# A nanobody interface on an alphaproteobacterial acylphosphatase

The nanobody covers a patch of β-strands and an adjoining loop on an acylphosphatase from Alphaproteobacteria. This surface mixes acidic and other polar side chains with nonpolar ones, and it exposes backbone groups that can form hydrogen bonds.

Target sequence: MTAHRTAHVLIHGRVQGVSFRAWTQHQAQLHGLKGWVRNRRDGTVEAVFSGPEDLVKVMLKACHEGPGGSRVEKVEILDQGDPDHDFSSRFEIRETA

Starting nanobody sequence: EVQLVESGGGLVQPGGSLRLSCAASGFTLSRRLMSWVRQAPGKGLEWIGRISVDGPTYYNPSLKSLVTISRDNSKNTLYLQMNSLRAEDTATYYCARHGGASSPEFAIWGQGTTVTVSS

Predicted complex (target, then binder):
Amino acid sequence: MTAHRTAHVLIHGRVQGVSFRAWTQHQAQLHGLKGWVRNRRDGTVEAVFSGPEDLVKVMLKACHEGPGGSRVEKVEILDQGDPDHDFSSRFEIRETA
Amino acid sequence: EVQLVESGGGLVQPGGSLRLSCAASGFTLSRRLMSWVRQAPGKGLEWIGRISVDGPTYYNPSLKSLVTISRDNSKNTLYLQMNSLRAEDTATYYCARHGGASSPEFAIWGQGTTVTVSS
């Protein structure tokens, strides 16, 4: 039985205005991950990925590369707390904060 | 049970230095977003800085030249190094664990340790 993980991250670099959020939603859905992604007013992309640990790790590795047109400088892992039961069944794009 | 216990406070002269400790029990400190916060007498809470799981630290811009946050994972302990202390740095200092992705506000903090900067 694969351990369940929730990872809360900030993605730094040239990551806004390059379809990063749409790309993230698509990748997360392909891996069956719950969570959300949004732009931050400081220029970062903030995301939460929740699901099987190995798939969360795959998603985080993918974020280091990002979509074409992006330049990811850092994937900062803010928190890896307990599994979260409150996420919707679909990976969401949230409003800019 | 989850606990945070701050220590290392006390009386220090202006210009002095002090290192505060925050011992965590009941959880693995290196897996959680952690902050230091302070409250001067009669004032509101002031955020000092945070340390992320992968190690980067971020600070309140007004304090960044005076403080350094670090972590010793083998001791499950968070540190706050303070330098060039001034009377206005007199406060109770708290470490805090953030609530996580679903509840990002501070969920757990300790009783605090008091630092008094006085001649």

Every structure and outcome here reflects a computed view of the interface, not a laboratory measurement. Residues are numbered sequentially along each chain, not by an antibody scheme. Each mutant carries swaps in the binder and is compared with the template, the best design so far, which at first is the starting nanobody.

## CDR1 and CDR2 along the target strand

In the S52A and H98F double mutant, binding is predicted to be weaker than in the template. The binder's Ser52, in CDR2, hydrogen-bonds to target Glu76 and rests against Glu76 and Leu78, while its His98, in CDR3, only grazes target Asp79. The mutant cannot be placed reliably on the target. Losing the serine hydroxyl is a plausible cause, although the larger ring at position 98 may contribute.

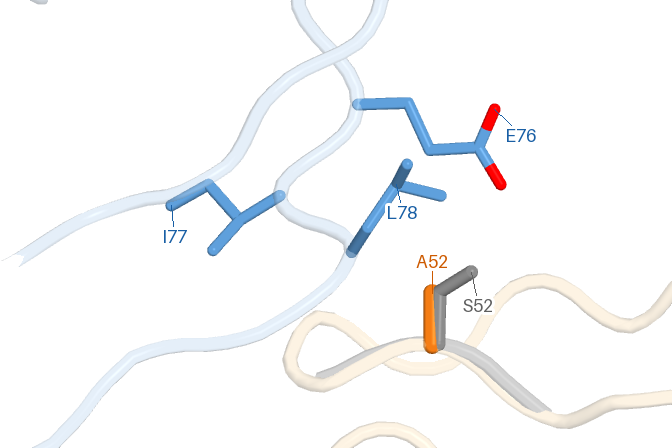
S52A is shown with the old side chain in gray, the new one in orange, and target Glu76, Ile77 and Leu78 in blue. The close-ups each come from a single predicted structure, whose polar contacts are dashed; the text goes by what most predictions agree on, which may be fewer bonds.

Per the model, pairing R32S with V53I probably impairs recognition of the target. In the template, Arg32 of CDR1 forms a salt bridge with target Asp79, and Val53 of CDR2 lies along target residues Ile77 to Gln80, bonding backbone to backbone with Ile77. No dependable complex emerges for the mutant. Serine removes the charge and isoleucine may crowd the backbone pairing, but the two effects cannot be separated.

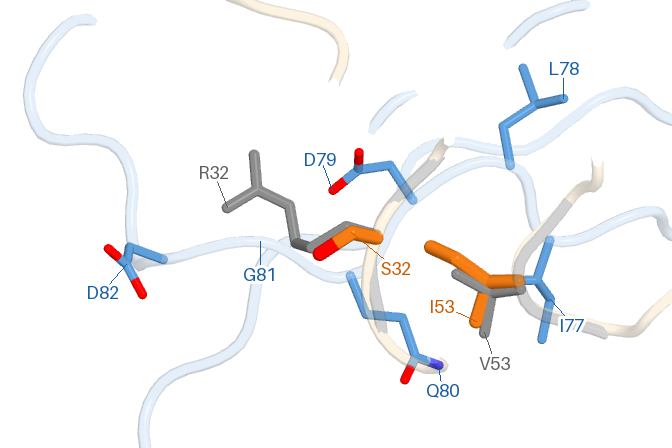
V53I and R32S are overlaid on the template's pose, beside target residues Ile77 to Asp82.

If L33F were made, binding would probably be compromised. Leu33 of CDR1 sits against target Leu78 and Asp79 and makes a backbone hydrogen bond to the latter. With phenylalanine the binder's placement becomes uncertain, which suggests that a rigid ring fits this space less well than leucine.

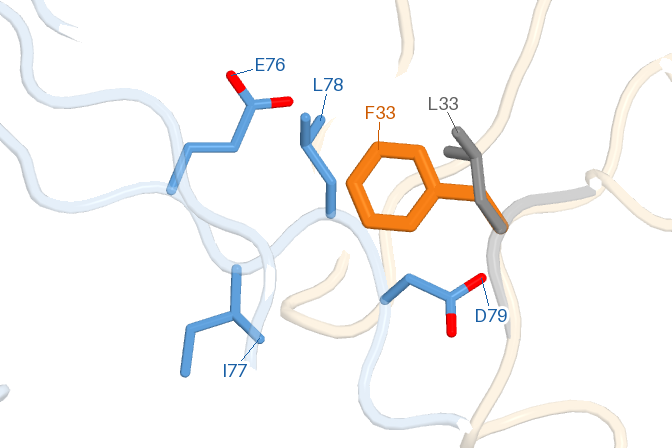
L33F is overlaid on the template's pose, beside target residues Glu76 to Asp79.

The R32N mutant is expected to bind less strongly than the template. The binder's Arg32 touches target Gly81 as well as pairing with Asp79, and the mutant has no well-defined binding mode. Asparagine is shorter and neutral, so this single swap points to a need for arginine's reach, its charge or both.

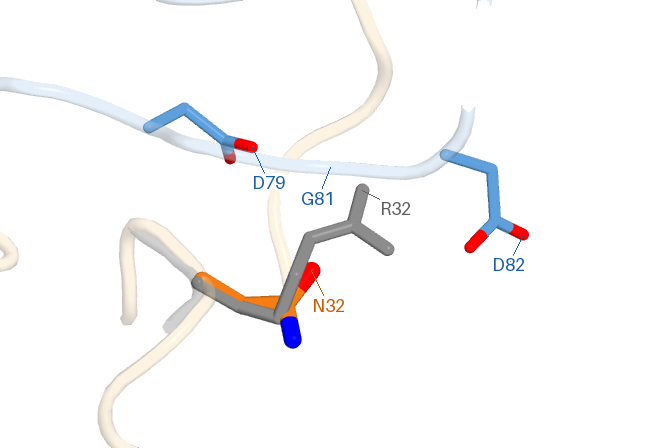
R32N is overlaid on the template's pose, near target Asp79, Gly81 and Asp82.

The R50K mutant is predicted to bind about as well as the template. Arg50 of CDR2 forms a salt bridge with target Glu76, whereas lysine holds no lasting contact. The binder's Pro56 comes to rest on that glutamate, while its Arg32, Leu33 and Ser52 each lose some packing. The salt bridge appears dispensable here, but the swap brings no advantage and is not kept.

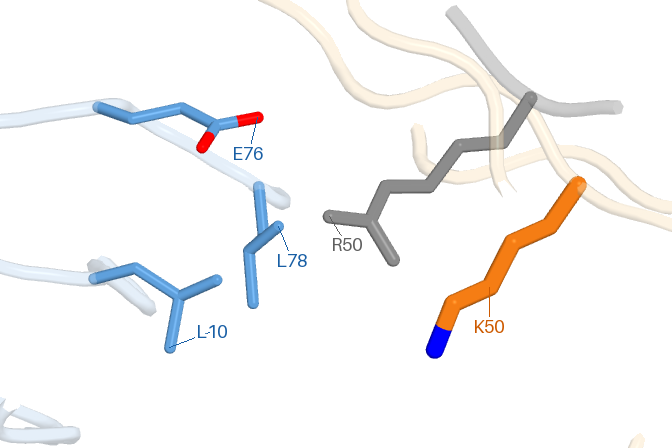
R50K is shown with target Leu10, Glu76 and Leu78.

In the S52K mutant, the modelled association is weaker than in the template. Lysine might seem a good partner for target Glu76, yet the close hydrogen bond and packing of the binder's Ser52 give way to an uncertain placement. The position probably has room for a small polar group but not for a long chain.

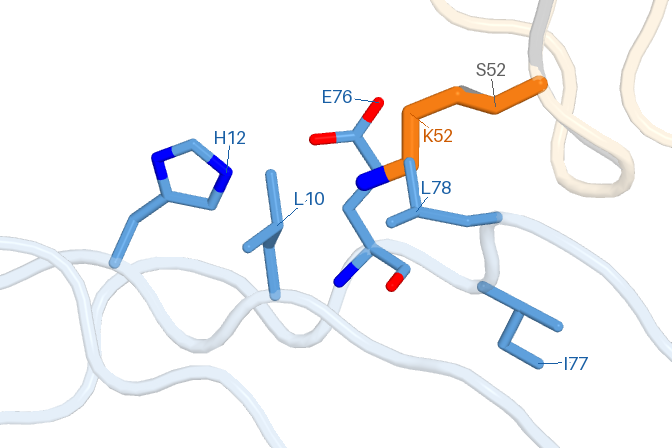
S52K is overlaid on the template's pose, near target Leu10, His12, Glu76 and Leu78.

## Contacts across the CDRs

According to the model, Y58N with S102K probably leaves recognition intact. Tyr58 of CDR2 hydrogen-bonds to target Glu76 and leans on it, and asparagine keeps neither contact. In CDR3, Ser102 only brushes the target, whereas Lys102 lies against target Asp84 and Asp86, with a backbone hydrogen bond to the first and a salt bridge to the second. The binder's Ala101 also loses touch with target His8. Gains and losses may cancel, and the template is unchanged.

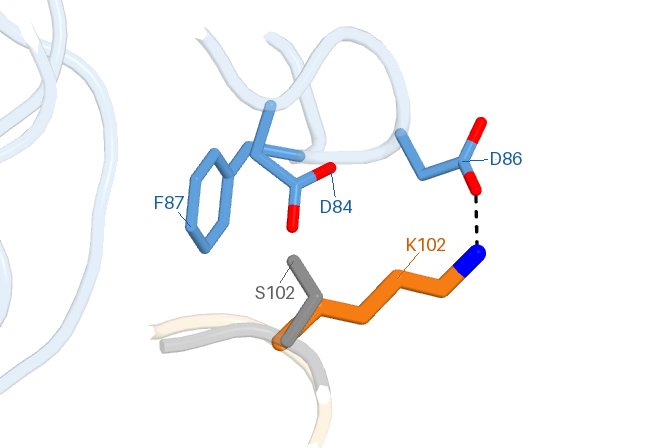
S102K is shown with target Asp84, Asp86 and Phe87.

Making L33V and D54F together would be expected to compromise binding. Asp54 of CDR2 forms a salt bridge with target Lys74 and a hydrogen bond to the backbone of target Ile77, neither of which a phenylalanine side chain can supply. Valine also shortens the binder's reach from position 33 toward target Leu78. The mutant yields no reliable complex, and either swap could be responsible.

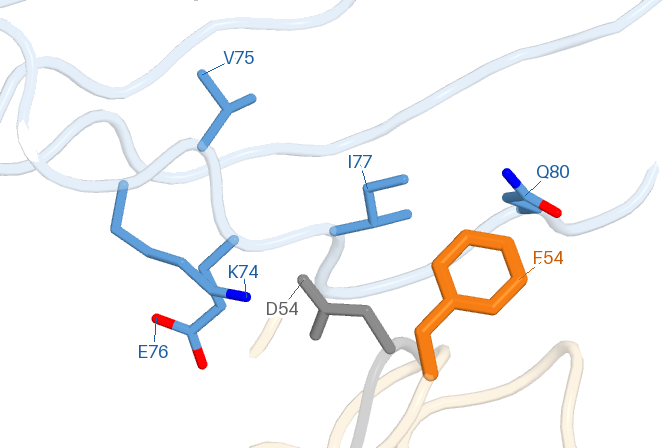
D54F is overlaid on the template's pose, near target Lys74, Glu76 and Ile77.

The mutant combining R31K and L33R is computed to bind less strongly than the template. Arg31 of CDR1 hydrogen-bonds to the backbone of target Gln80 and lies near the like charge of target Arg5. Lysine keeps that positive charge, while arginine at binder position 33 replaces a nonpolar neighbor of target Leu78 with a charged one. The mutant's position is unresolved, so the share of each swap is unknown.

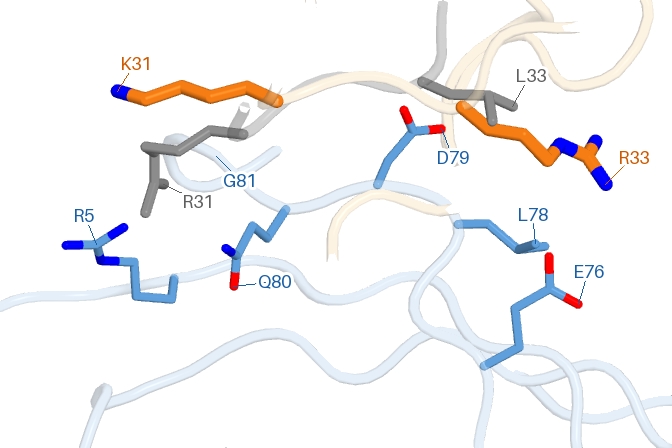
L33R and R31K are shown with target Arg5, Leu78, Asp79 and Gln80.

## CDR3 position 100 and CDR2 position 53

The G100F mutant is predicted to bind the target far better. Gly100 of CDR3 hardly reaches target Asp79, whereas phenylalanine spreads across the target's Thr6, His8, Val48 and Asp79 in the strands and Gln80, Gly81 and Pro83 in the loop. The ring probably fills a space that glycine leaves empty, shielding a broad area from water. This mutant becomes the template.

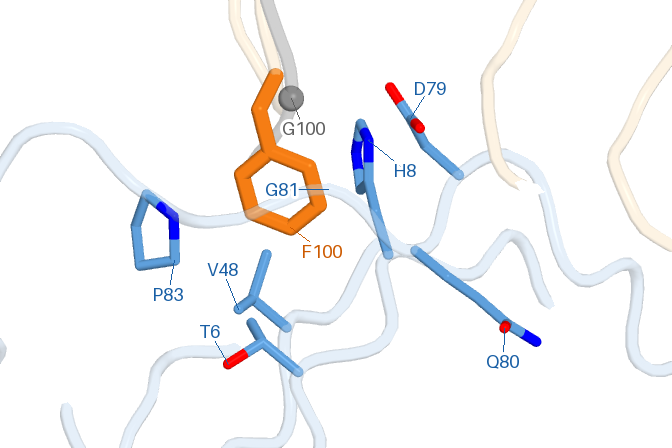
G100F is shown with target Thr6, His8, Val48, Asp79 and Pro83.

In the F100Y mutant, predicted binding is weaker than in the new template. Tyrosine adds a hydrogen bond to target Asp79 and stays against Thr6 and His8, but it gives up the target's Val48, Gln80, Gly81 and Pro83. The binder's Ala101 also parts from target His8. Accommodating the hydroxyl seems to cost more packing than the hydrogen bond repays, and Phe100 stays.

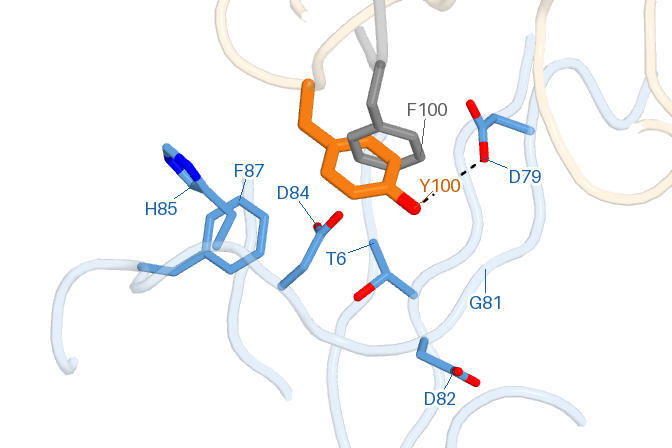
F100Y is shown with target Thr6, Asp79, Gly81 and Asp82.

Per the model, V53A probably enhances recognition of the target. The binder's Val53 presses against target residues Ile77 to Gln80 and, in this template, bonds backbone to backbone with Ile77 and Leu78. Alanine sheds the packing but keeps the hydrogen bonds. The smaller side chain may let the two backbones meet with less strain, and the swap is carried forward.

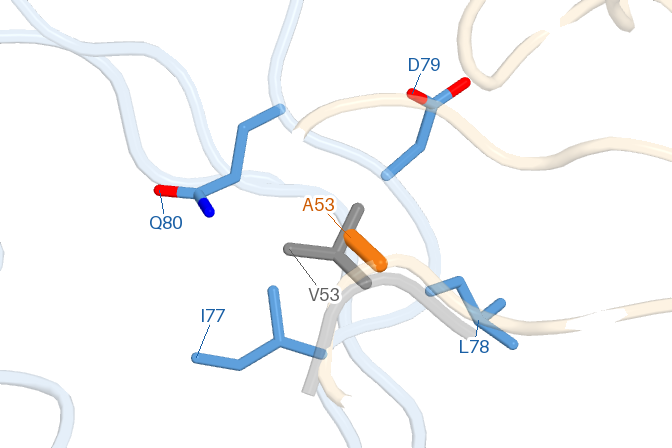
V53A is shown with target residues Ile77 to Gln80.

If F100N were made, binding would be expected to suffer. The binder's Phe100 now covers target Thr6 to His8, Val48, and Asp79 to Pro83, whereas asparagine offers only a hydrogen bond to target Asp84. New strand contacts from the binder's Leu33 and Ala53 do not make up the difference. As with tyrosine, a polar bond appears a poor exchange for broad packing.

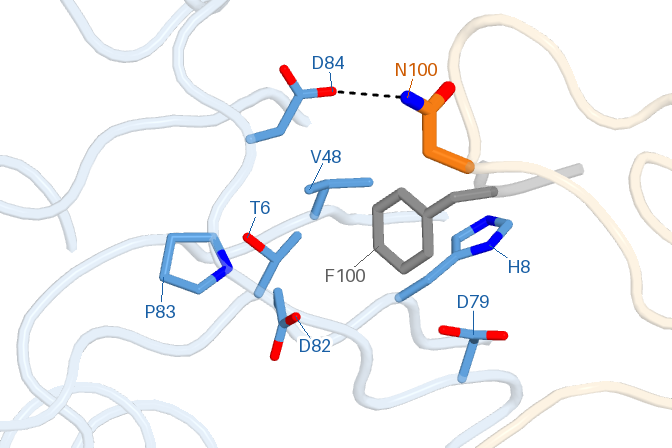
F100N is shown with target Thr6, His8, Val48, Pro83 and Asp84.

## The surrounding CDR2 and CDR3 positions

The mutant carrying A101G and P104L is modelled as binding less strongly than the template. Ala101 of CDR3 rests on target His8, while glycine only skims target His85 and Arg94. Neither proline nor leucine at binder position 104 holds a steady contact. The lost methyl group may matter, as may a more flexible CDR3, to which both swaps could contribute.

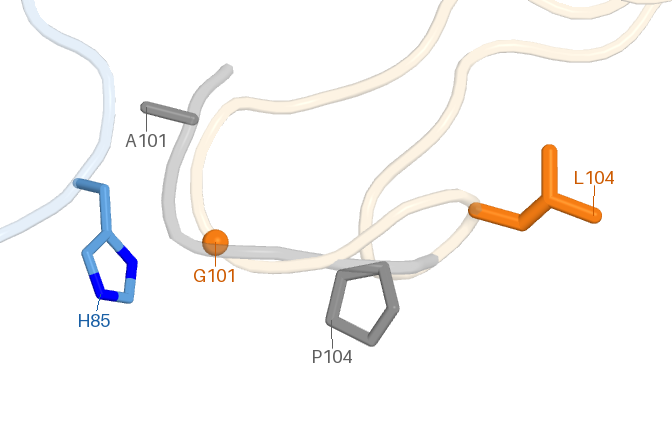
A101G and P104L are shown with target His85, with the template overlaid on the mutant's pose.

The R50L and G99Q double mutant is predicted to bind far worse. Leucine cannot reproduce the salt bridge from the binder's Arg50 to target Glu76, and glutamine adds bulk where Gly99 of CDR3 just reaches target Asp79. No trustworthy arrangement of the complex results. Because R50K loses the same bridge without penalty in an earlier template, that loss alone is an unlikely explanation, and the cause remains open.

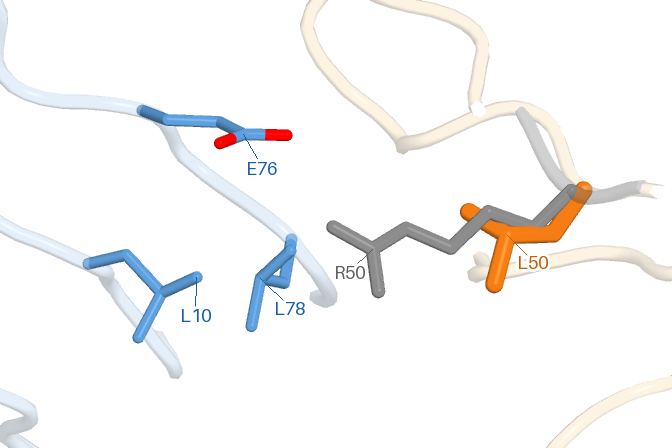
R50L is overlaid on the template's pose, near target Leu10, Glu76 and Leu78.

In the D54R mutant, computed binding is far weaker than in the template. The binder's Asp54 here sits close to the like charge of target Glu76, so reversing its charge might look helpful. However, it also hydrogen-bonds to the backbone of target Ile77, and the arginine mutant finds no settled position. A short side chain that accepts hydrogen bonds probably matters more than the local repulsion.

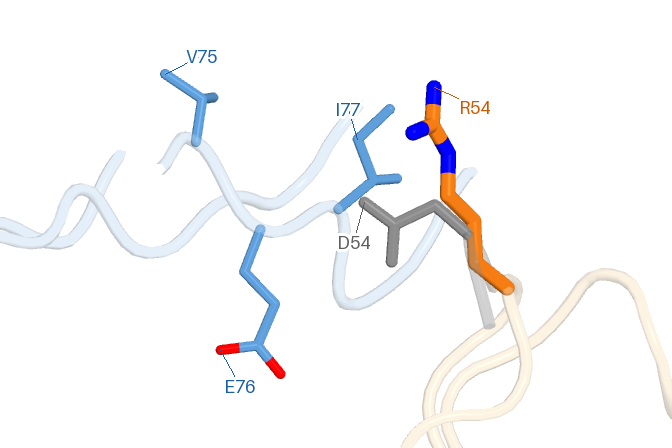
D54R is shown with target Val75, Glu76 and Ile77.

The model indicates that P56T probably enhances recognition. Pro56 of CDR2 touches only target Glu76, while threonine keeps that contact and also rests against target Lys74 and hydrogen-bonds to it. Elsewhere, the binder's Ala53 gains contact with target Ile77, and its Leu33 loses the backbone hydrogen bond to target Asp79. A polar partner for the lysine plausibly explains the gain, and Thr56 joins the template.

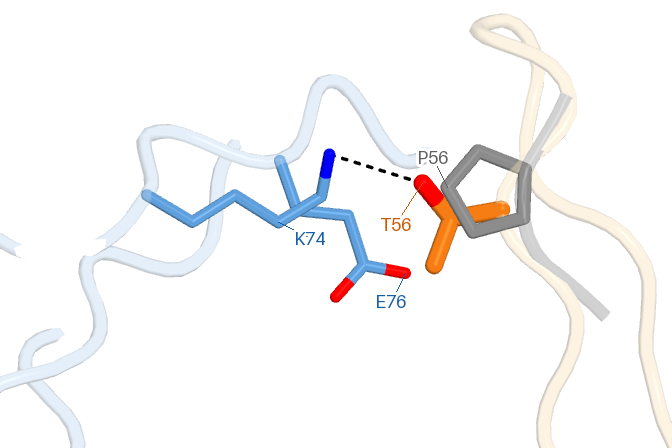
P56T is shown with target Lys74 and Glu76.

If G99K and S103I were made together, binding would be expected to improve. Ser103 of CDR3 scarcely meets target Asp84, whereas isoleucine settles against target Leu10, Arg40 and Leu78. The binder's Lys99 makes only glancing contact with target Asp79 and Asp84. Its Leu33 regains the bond to target Asp79, while its Arg31 loses a hydrogen bond to target Gln80 and its Phe100 leaves target Val48. New nonpolar packing and added positive charge near acidic residues could both help, so neither swap takes sole credit. Both are kept.

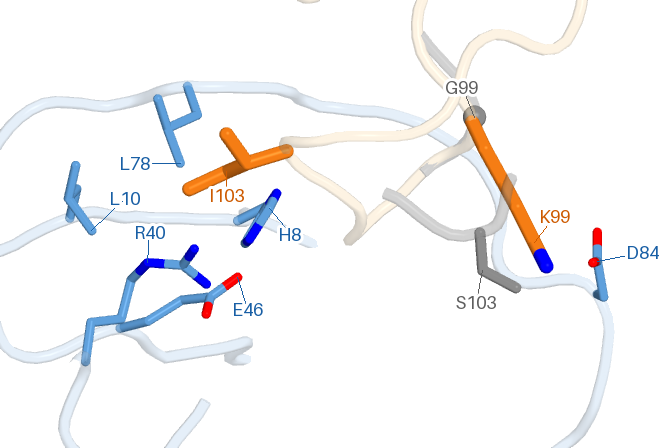
S103I and G99K are shown with target Leu10, Arg40, Leu78 and Asp84, with the template overlaid on the mutant's pose.

## The whole interface

The best design of the series carries V53A, P56T, G99K, G100F and S103I. It is predicted to bind far better than the starting nanobody, and its interface is modelled with confidence.

Final nanobody sequence: EVQLVESGGGLVQPGGSLRLSCAASGFTLSRRLMSWVRQAPGKGLEWIGRISADGTTYYNPSLKSLVTISRDNSKNTLYLQMNSLRAEDTATYYCARHKFASIPEFAIWGQGTTVTVSS

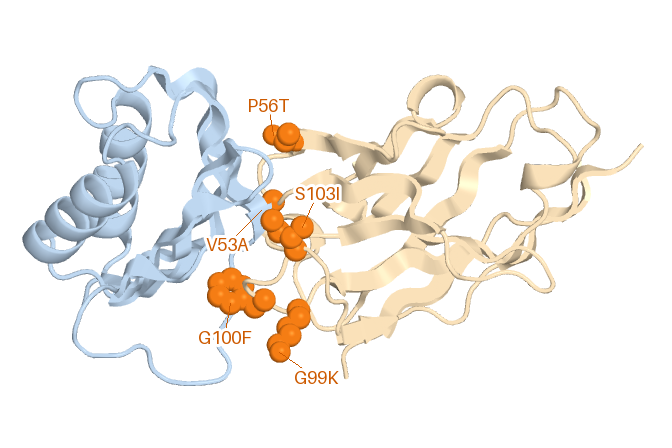
The whole final complex is shown with the target in pale blue, the binder in pale orange, and side chains that differ from the start as orange spheres.

## What this surface asks of a binder

The predictions favor a binder that follows the target closely from Lys74 to Gln80. In CDR1, Arg31 pairs with the backbone of target Gln80, Arg32 supplies a long cationic partner for target Asp79, and Leu33 sets a medium-sized aliphatic group against target Leu78. In CDR2, short side chains fare best: Ser52 bonds to target Glu76, Ala53 and Asp54 engage the strand's backbone, and Thr56 bonds to target Lys74.

In CDR3, the predictions favor a nonpolar aromatic ring at position 100, between the target's strands and loop. They also favor the binder's Ile103 against target Leu10 and Leu78, although it is assessed only together with Lys99.

They disfavor glycine, tyrosine or asparagine at binder position 100, a ring at 33 and a short neutral residue at 32. They also disfavor long basic side chains at 52 and 54, where fit appears to count for more than matching the charge of target Glu76.